The starting design was a 67-residue helical minibinder, modelled with its first and third helices lying against an XRE-family helix-turn-helix transcriptional regulator from Thermonema.

Target sequence: MLYLGKNIRFLRKRKGWTQEDLANRIGKKKSIIGNYEKGVTEPNLAILMRLGELFGVYWAHLVDCDLSGEPHASFLSDEIQRQIGEYRRQIERLEQENRRLEEKLRRLE

Starting binder: SLLRIMDEFAKMLQEESKDPELQKKGRELQKAHDEFVASGETDPALREKLLKTFRATARLHEKKLAQ

The two are predicted to dock like this:
Amino acid sequence: MLYLGKNIRFLRKRKGWTQEDLANRIGKKKSIIGNYEKGVTEPNLAILMRLGELFGVYWAHLVDCDLSGEPHASFLSDEIQRQIGEYRRQIERLEQENRRLEEKLRRLE
Amino acid sequence: SLLRIMDEFAKMLQEESKDPELQKKGRELQKAHDEFVASGETDPALREKLLKTFRATARLHEKKLAQ
Repeated sequence: MLYLGKNIRFLRKRKGWTQEDLANRIGKKKSIIGNYEKGVTEPNLAILMRLGELFGVYWAHLVDCDLSGEPHASFLSDEIQRQIGEYRRQIERLEQENRRLEEKLRRLE
Repeated sequence: SLLRIMDEFAKMLQEESKDPELQKKGRELQKAHDEFVASGETDPALREKLLKTFRATARLHEKKLAQ
């Protein structure tokens, strides 16, 4: 998380996108992007993977590397981005199942 | 938080990957995550081990996608 907010802002600006532009592309409100960039809230894995797809980078680099130092930028091929999309959808399914199971457990309390 | 992300990633690799090497790394990441959480999220040595394991796992996953 050391670099996540900084990297999102850097990559968004490199694309020429406003916070609202990025928000629309990931199905969130503008304020959520602002919070990610400030480190107030953190995206889950599915959102991180979507950000990586949009910016053309492997999602773990968003959290682990300072991408503002241009030589570290690594852009993914279309095929790798497609494969990451498949993993992202599987994660979304698992998150839905986990929320359902957690809700069942709370109702037993 | 990054802990929840590491947990989700470890589970994804264990449950959804067909690659035995990725499955093994997912199990290693899960163990490191669970150990750090069990310590109350305060042990610097377990945090360092978790971060190194996460980094290695992520790089292996990225490498496998490129193949």

On helix 1, the binder's Ile5, Phe9 and Met12 covered a hydrophobic patch that included the target's Leu45, Leu48, Met49 and Trp59. From helix 3, Phe54 also met Trp59, Arg55 paired with the target's Asp64, and His61, Glu62 and Leu65 gathered around the target's Tyr58. Both chains have a His61, so I specify whose is meant. All structures and outcomes here come from computation, and no affinity was measured. Each mutant was built on and compared with the working design, meaning the best one up to that point.

The first mutant combined arginine 4 to asparagine, histidine 61 to alanine and alanine 66 to glutamate. Computed binding went down sharply, and no reliable complex emerged. The binder's His61 had hydrogen-bonded to the target's Tyr58 and packed against Tyr58 and Tyr87, while Arg4 and Ala66 contributed little contact. Losing that ring is the likeliest cause, though the swaps were not separated.

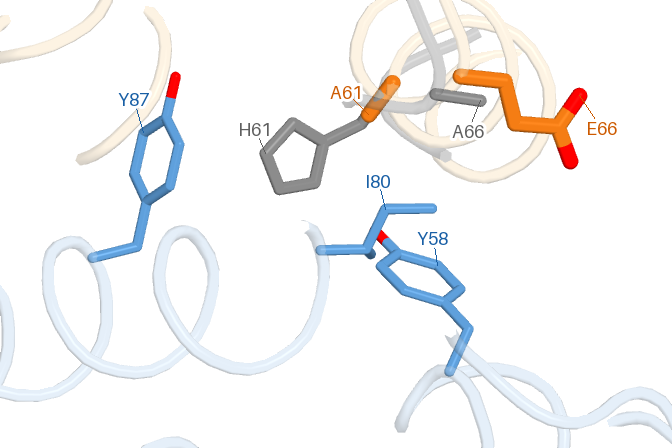
Histidine 61 to alanine and alanine 66 to glutamate, overlaid on the earlier pose near target Tyr58, Ile80 and Tyr87, with old side chains gray, new ones orange and target residues blue. Throughout, dashed lines are the polar contacts of just the one model drawn; the text goes by what most predictions agree on, which may be fewer bonds.

Arginine 4 to tyrosine left computed binding about level. The arginine, on helix 1, had no steady partner, and the new ring rested on the target's Asn44. That extra contact apparently added little, so the arginine stayed.

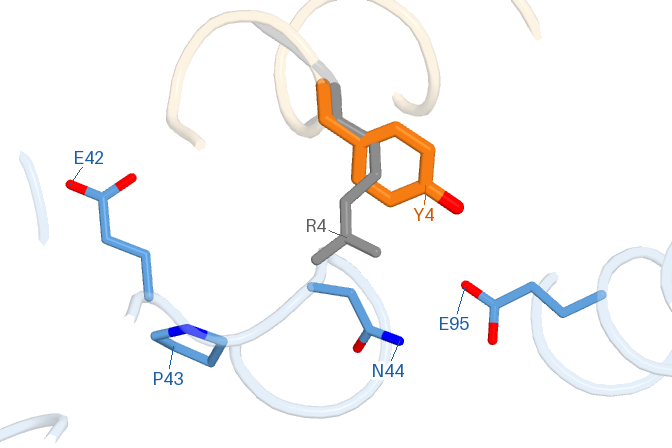
Arginine 4 to tyrosine, near target Glu42, Pro43 and Asn44.

With leucine 2 to asparagine, arginine 4 to lysine and histidine 61 to asparagine, the modelled interaction got much weaker. The binder could not be placed with confidence. Leu2 had packed against the target's Met1, so that contact may have mattered, but this was also another mutant lacking the histidine ring beside the target's Tyr58.

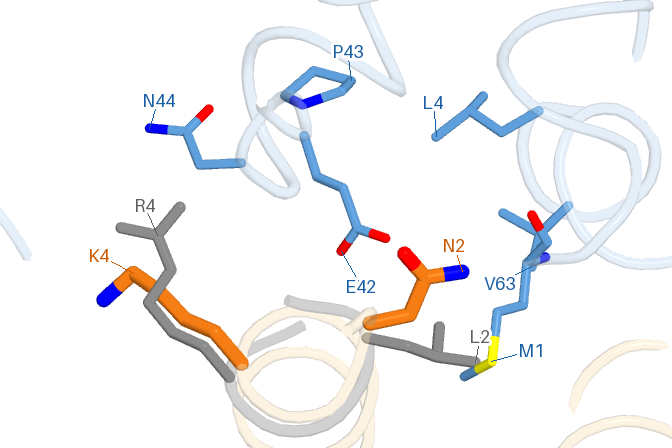
Leucine 2 to asparagine and arginine 4 to lysine, near target Met1, Glu42, Asn44 and Val63.

Phenylalanine 9 to valine plus glutamate 62 to aspartate sent computed binding far down, leaving the pose uncertain. Phe9 had leaned on the target's Trp59, and Glu62 had hydrogen-bonded to the target's His61. Both replacements are shorter, and either might have fallen short of its partner.

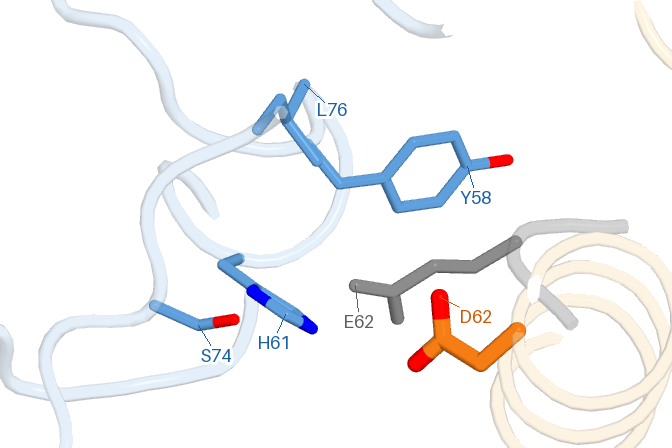
Glutamate 62 to aspartate, overlaid on the earlier pose near target Tyr58 and His61.

Glutamate 8 to glycine made no real difference to the modelled interaction and was not kept. Glu8 had packed on the target's Leu45 and hydrogen-bonded to its backbone, whereas glycine only grazed it. Glu8 had also sat near the target's Glu95, so relief of charge repulsion may have offset the loss.

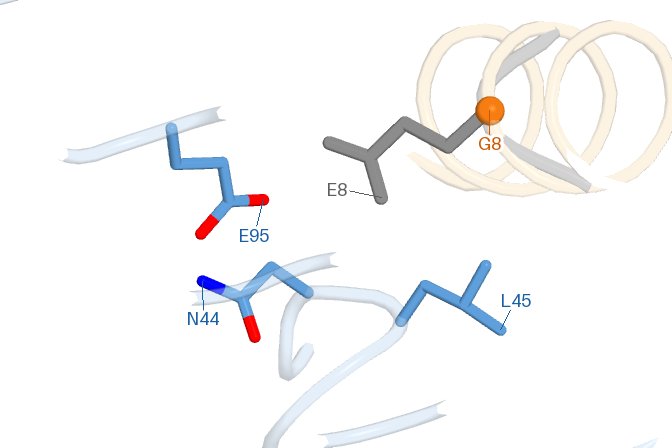
Glutamate 8 to glycine, near target Asn44, Leu45 and Glu95.

Phenylalanine 54 to tyrosine made computed binding go up, and this mutant became the working design. The phenylalanine had packed on the target's Trp59 and Val63. Tyrosine kept the Trp59 contact and reached Asp64 with a hydrogen bond, although the binder's Arg55 lost its salt bridge to that aspartate and Ile5 replaced Leu2 against the target's Met1. Tyrosine seems suited to this border, offering a ring to the hydrophobic patch and a hydroxyl to the acid beside it.

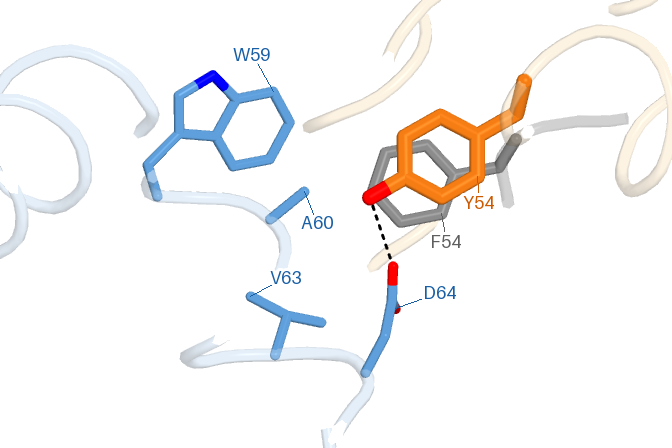
Phenylalanine 54 to tyrosine, near target Trp59, Val63 and Asp64.

Next came aspartate 43 to serine with tyrosine 54 to phenylalanine, and the modelled interaction got weaker. The binder's position 43 lies in a loop and made no steady target contact either way. Phe54 still met the target's Trp59 but lost Asp64, and the returning Arg55 salt bridge did not make up the difference, which again points to the hydroxyl.

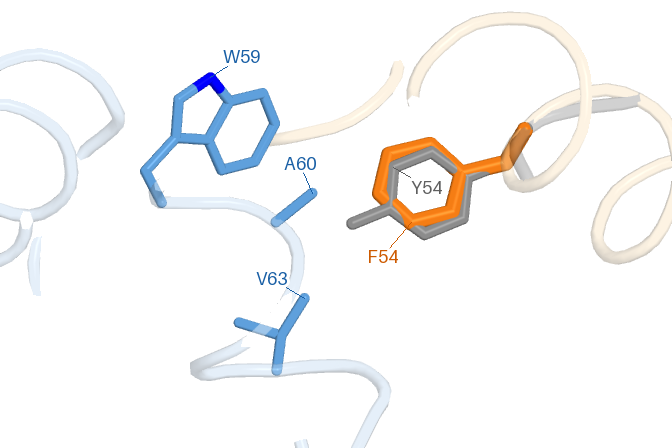
Tyrosine 54 to phenylalanine, with the old binder overlaid on the new pose, near target Trp59, Ala60 and Val63.

For alanine 58 to arginine, computed binding went down a long way. The alanine, on helix 3, had only brushed the target's Tyr58 and Ala60, while arginine formed a salt bridge with Asp64. The contacts alone do not explain the drop, though a long side chain may have been hard to accommodate there.

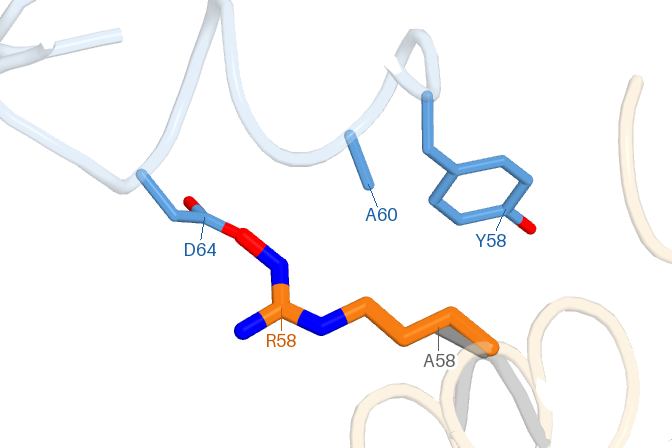
Alanine 58 to arginine, with the old binder overlaid on the new pose, near target Tyr58, Ala60 and Asp64.

Histidine 61 to tryptophan made the modelled interaction far weaker, with no dependable pose. This swap isolated the binder's His61, which had both packed on and hydrogen-bonded to the target's Tyr58. Since a larger ring could not stand in, the histidine's compact shape and nitrogen placement probably both mattered.

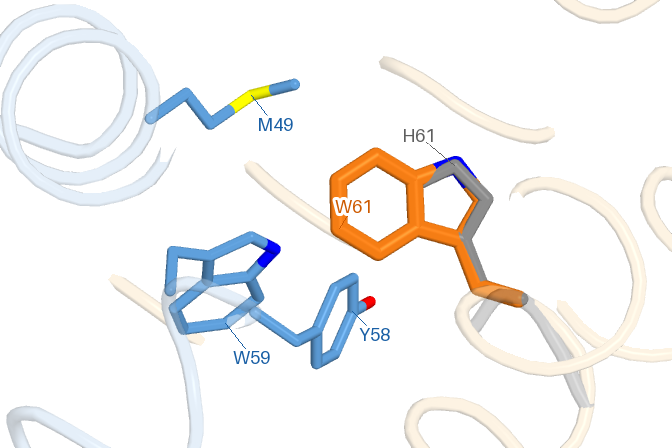
Histidine 61 to tryptophan, overlaid on the earlier pose near target Met49, Tyr58 and Trp59.

When leucine 2 to alanine was paired with phenylalanine 9 to tyrosine, computed binding went down steeply. No convincing complex formed. By then Leu2 only skimmed the target's Met1 and Val63, so I would suspect position 9, where a hydroxyl may have fitted poorly in the hydrophobic surroundings of the target's Trp59.

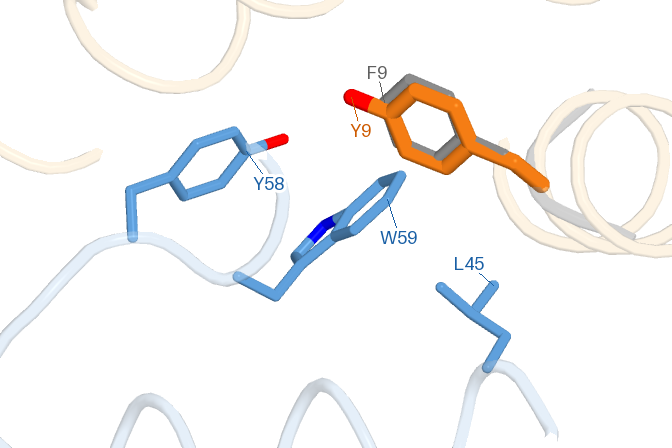
Phenylalanine 9 to tyrosine, overlaid on the earlier pose near target Leu45, Tyr58 and Trp59.

Another mutant carried isoleucine 5 to phenylalanine, glutamate 8 to arginine and phenylalanine 9 to tryptophan. The modelled interaction got much weaker, and the binder's placement was unresolved. Ile5 had nestled among the target's Met1, Asn44, Leu45, Leu48 and Trp59, with Glu8 on Leu45 and Phe9 on Trp59. Enlarging all three plausibly overfilled the site.

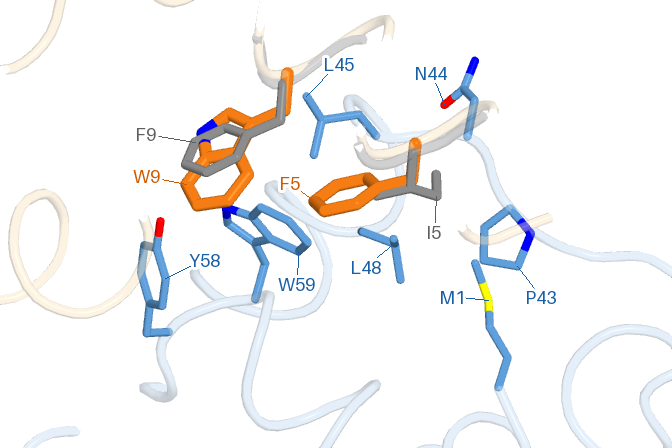
Isoleucine 5 to phenylalanine and phenylalanine 9 to tryptophan, overlaid on the earlier pose near target Leu45, Leu48 and Trp59.

After glutamate 62 to methionine, computed binding went down. Methionine packed against the target's Tyr58 and His61 as glutamate had, but could not keep the hydrogen bond to that histidine. Packing alone seemed insufficient here.

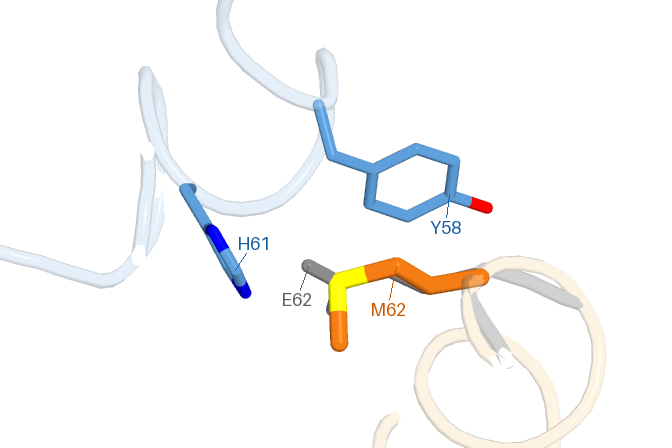
Glutamate 62 to methionine, with the old binder overlaid on the new pose, near target Tyr58 and His61.

Arginine 4 to asparagine together with glutamate 62 to glutamine left the modelled interaction essentially unchanged, and neither was adopted. Position 4 gave up only glancing contacts. Gln62 retained the packing on the target's Tyr58 and the hydrogen bond to the target's His61, suggesting that the bond mattered more than the negative charge.

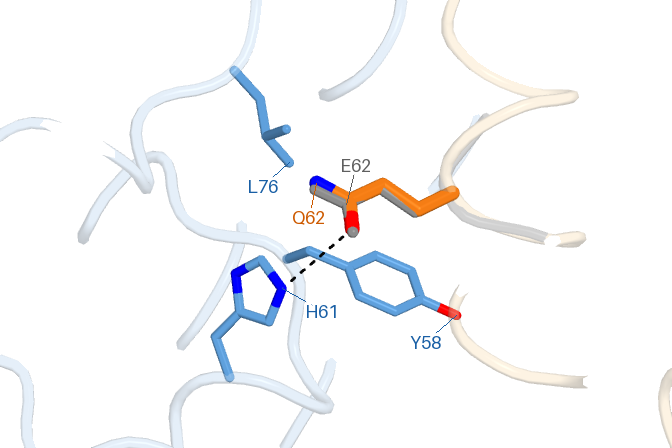
Glutamate 62 to glutamine, with the old binder overlaid on the new pose, near target Tyr58, His61 and Leu76.

The combination of leucine 2 to lysine, methionine 12 to tryptophan and glutamate 15 to lysine made the modelled interaction stronger, and all three entered the working design. Lys2 replaced faint hydrophobic contacts with a salt bridge to the target's Asp64. Trp12 covered the target's Leu45 as well as Met49, where methionine had reached only Met49, while Ile5 came off Leu45. Position 15 had no steady partner before or after. The charge pair and the broader ring are both plausible contributors, but neither was tested alone.

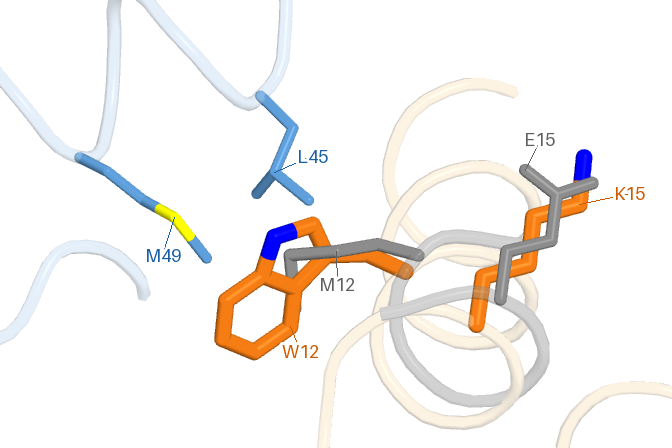
Methionine 12 to tryptophan and glutamate 15 to lysine, near target Leu45 and Met49.

Lysine 2 to leucine with tyrosine 54 to phenylalanine took computed binding far down. Leu2 packed on the target's Met1 and Val63, and Phe54 held on to Trp59, but both polar links to the target's Asp64 were gone. Ile5 also slipped off the target's Asn44. Hydrophobic contact apparently could not replace the hold on that aspartate.

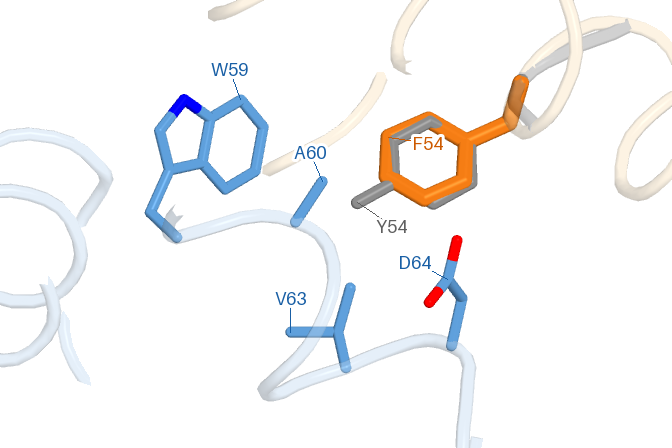
Tyrosine 54 to phenylalanine, with the old binder overlaid on the new pose, near target Trp59, Val63 and Asp64.

Phenylalanine 9 to tryptophan, on its own, made the modelled interaction much weaker. Tryptophan still packed on the target's Leu45 and Trp59 and added a hydrogen bond to Tyr87, but the binder shifted. Ser1 lost its backbone hydrogen bond to the target's Glu42, Lys2 lost Asp64, Ile5 left Asn44, and Glu8 moved close to the like-charged Glu95. The larger ring seems to have gained one bond by displacing several contacts.

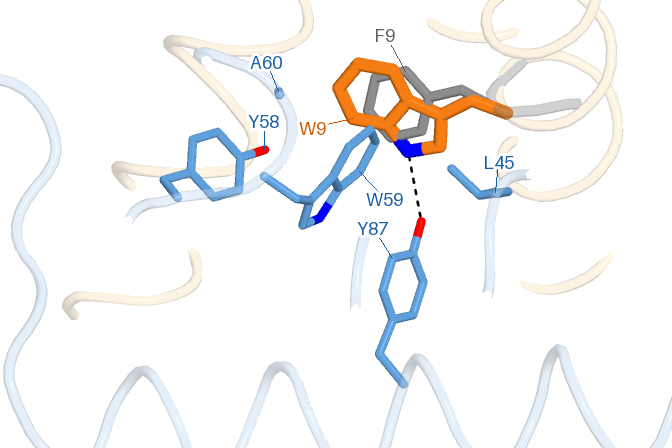
Phenylalanine 9 to tryptophan, with the old binder overlaid on the new pose, near target Leu45, Trp59 and Tyr87.

With glutamate 16 to asparagine and arginine 55 to tyrosine, computed binding went up, and both swaps were carried forward. Neither old residue had a steady target contact by this stage. Asn16 made none either, and Tyr55 only grazed the target's Asp64, so their contacts do not account for the gain.

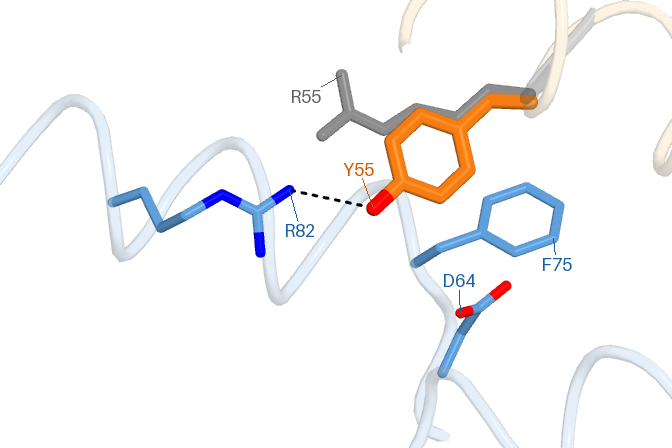
Arginine 55 to tyrosine, with the old binder overlaid on the new pose, near target Asp64, Phe75 and Arg82.

Arginine 4 to lysine left computed binding about where it was, so arginine remained. In this working design, Arg4 had a salt bridge to the target's Glu42 and a hydrogen bond to the backbone of Pro43. Lysine kept neither, which suggests those contacts were dispensable.

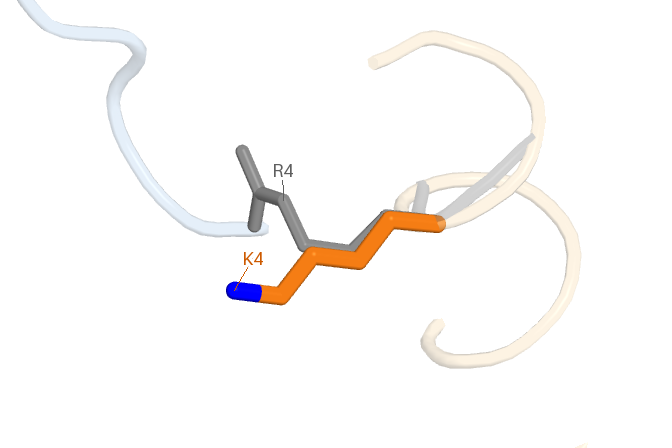
Arginine 4 to lysine, with the old binder overlaid on the new pose and no target residue near enough to draw.

Alanine 58 to phenylalanine made the modelled interaction far weaker. The ring packed on the target's Tyr58 and Ala60, which alanine had scarcely reached. Two chemically different large residues had now fared badly here despite adding contacts, so I infer that helix 3 needed a small side chain to seat properly.

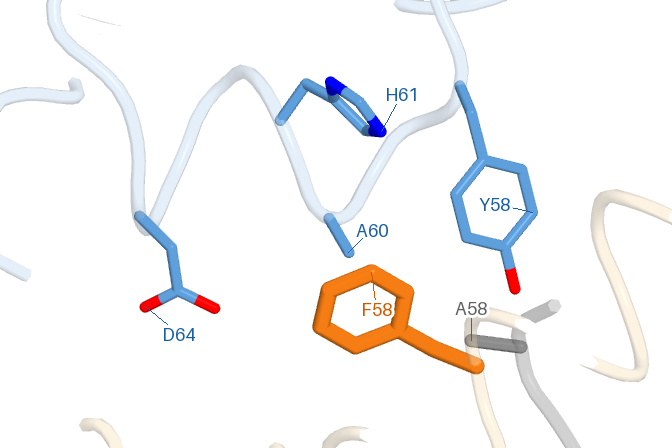
Alanine 58 to phenylalanine, near target Tyr58, Ala60, His61 and Asp64.

The best design overall carried Lys2, Trp12, Lys15, Asn16, Tyr54 and Tyr55. Its computed binding was far above that of the start, and its interface was predicted with confidence.

Final binder: SKLRIMDEFAKWLQKNSKDPELQKKGRELQKAHDEFVASGETDPALREKLLKTYYATARLHEKKLAQ

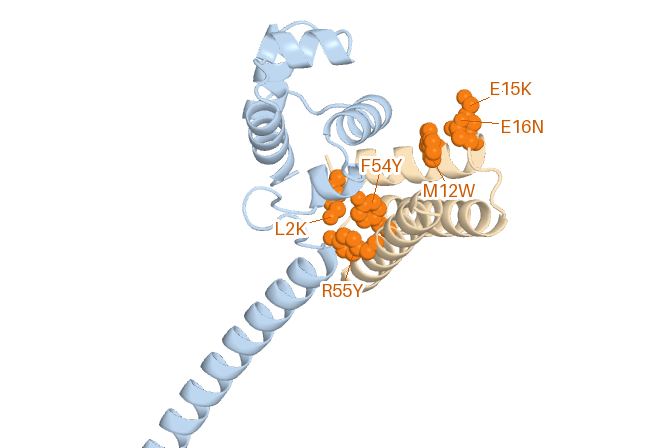
The whole final complex, with the target pale blue, the binder pale orange and side chains that differ from the start as orange spheres.

For this target, the predictions favored close-fitting hydrophobic cover of its Leu45, Leu48, Met49 and Trp59, supplied by the binder's Ile5, Phe9 and Trp12. They also favored polar partners for the target's Asp64, with Tyr54 the best supported and Lys2 a likely help. On helix 3, the binder did best with histidine at 61 against the target's Tyr58, and with glutamate or glutamine at 62 to hydrogen-bond to the target's His61. The binder's positions 4 and 8 tolerated the single swaps tried.

The predictions argued against bulk at the binder's position 58, against replacing its Phe9 or His61, and against giving up the hydrogen bonds at 54 and 62. An added contact was no guarantee of stronger predicted binding, particularly when it came with a larger side chain where space seemed tight.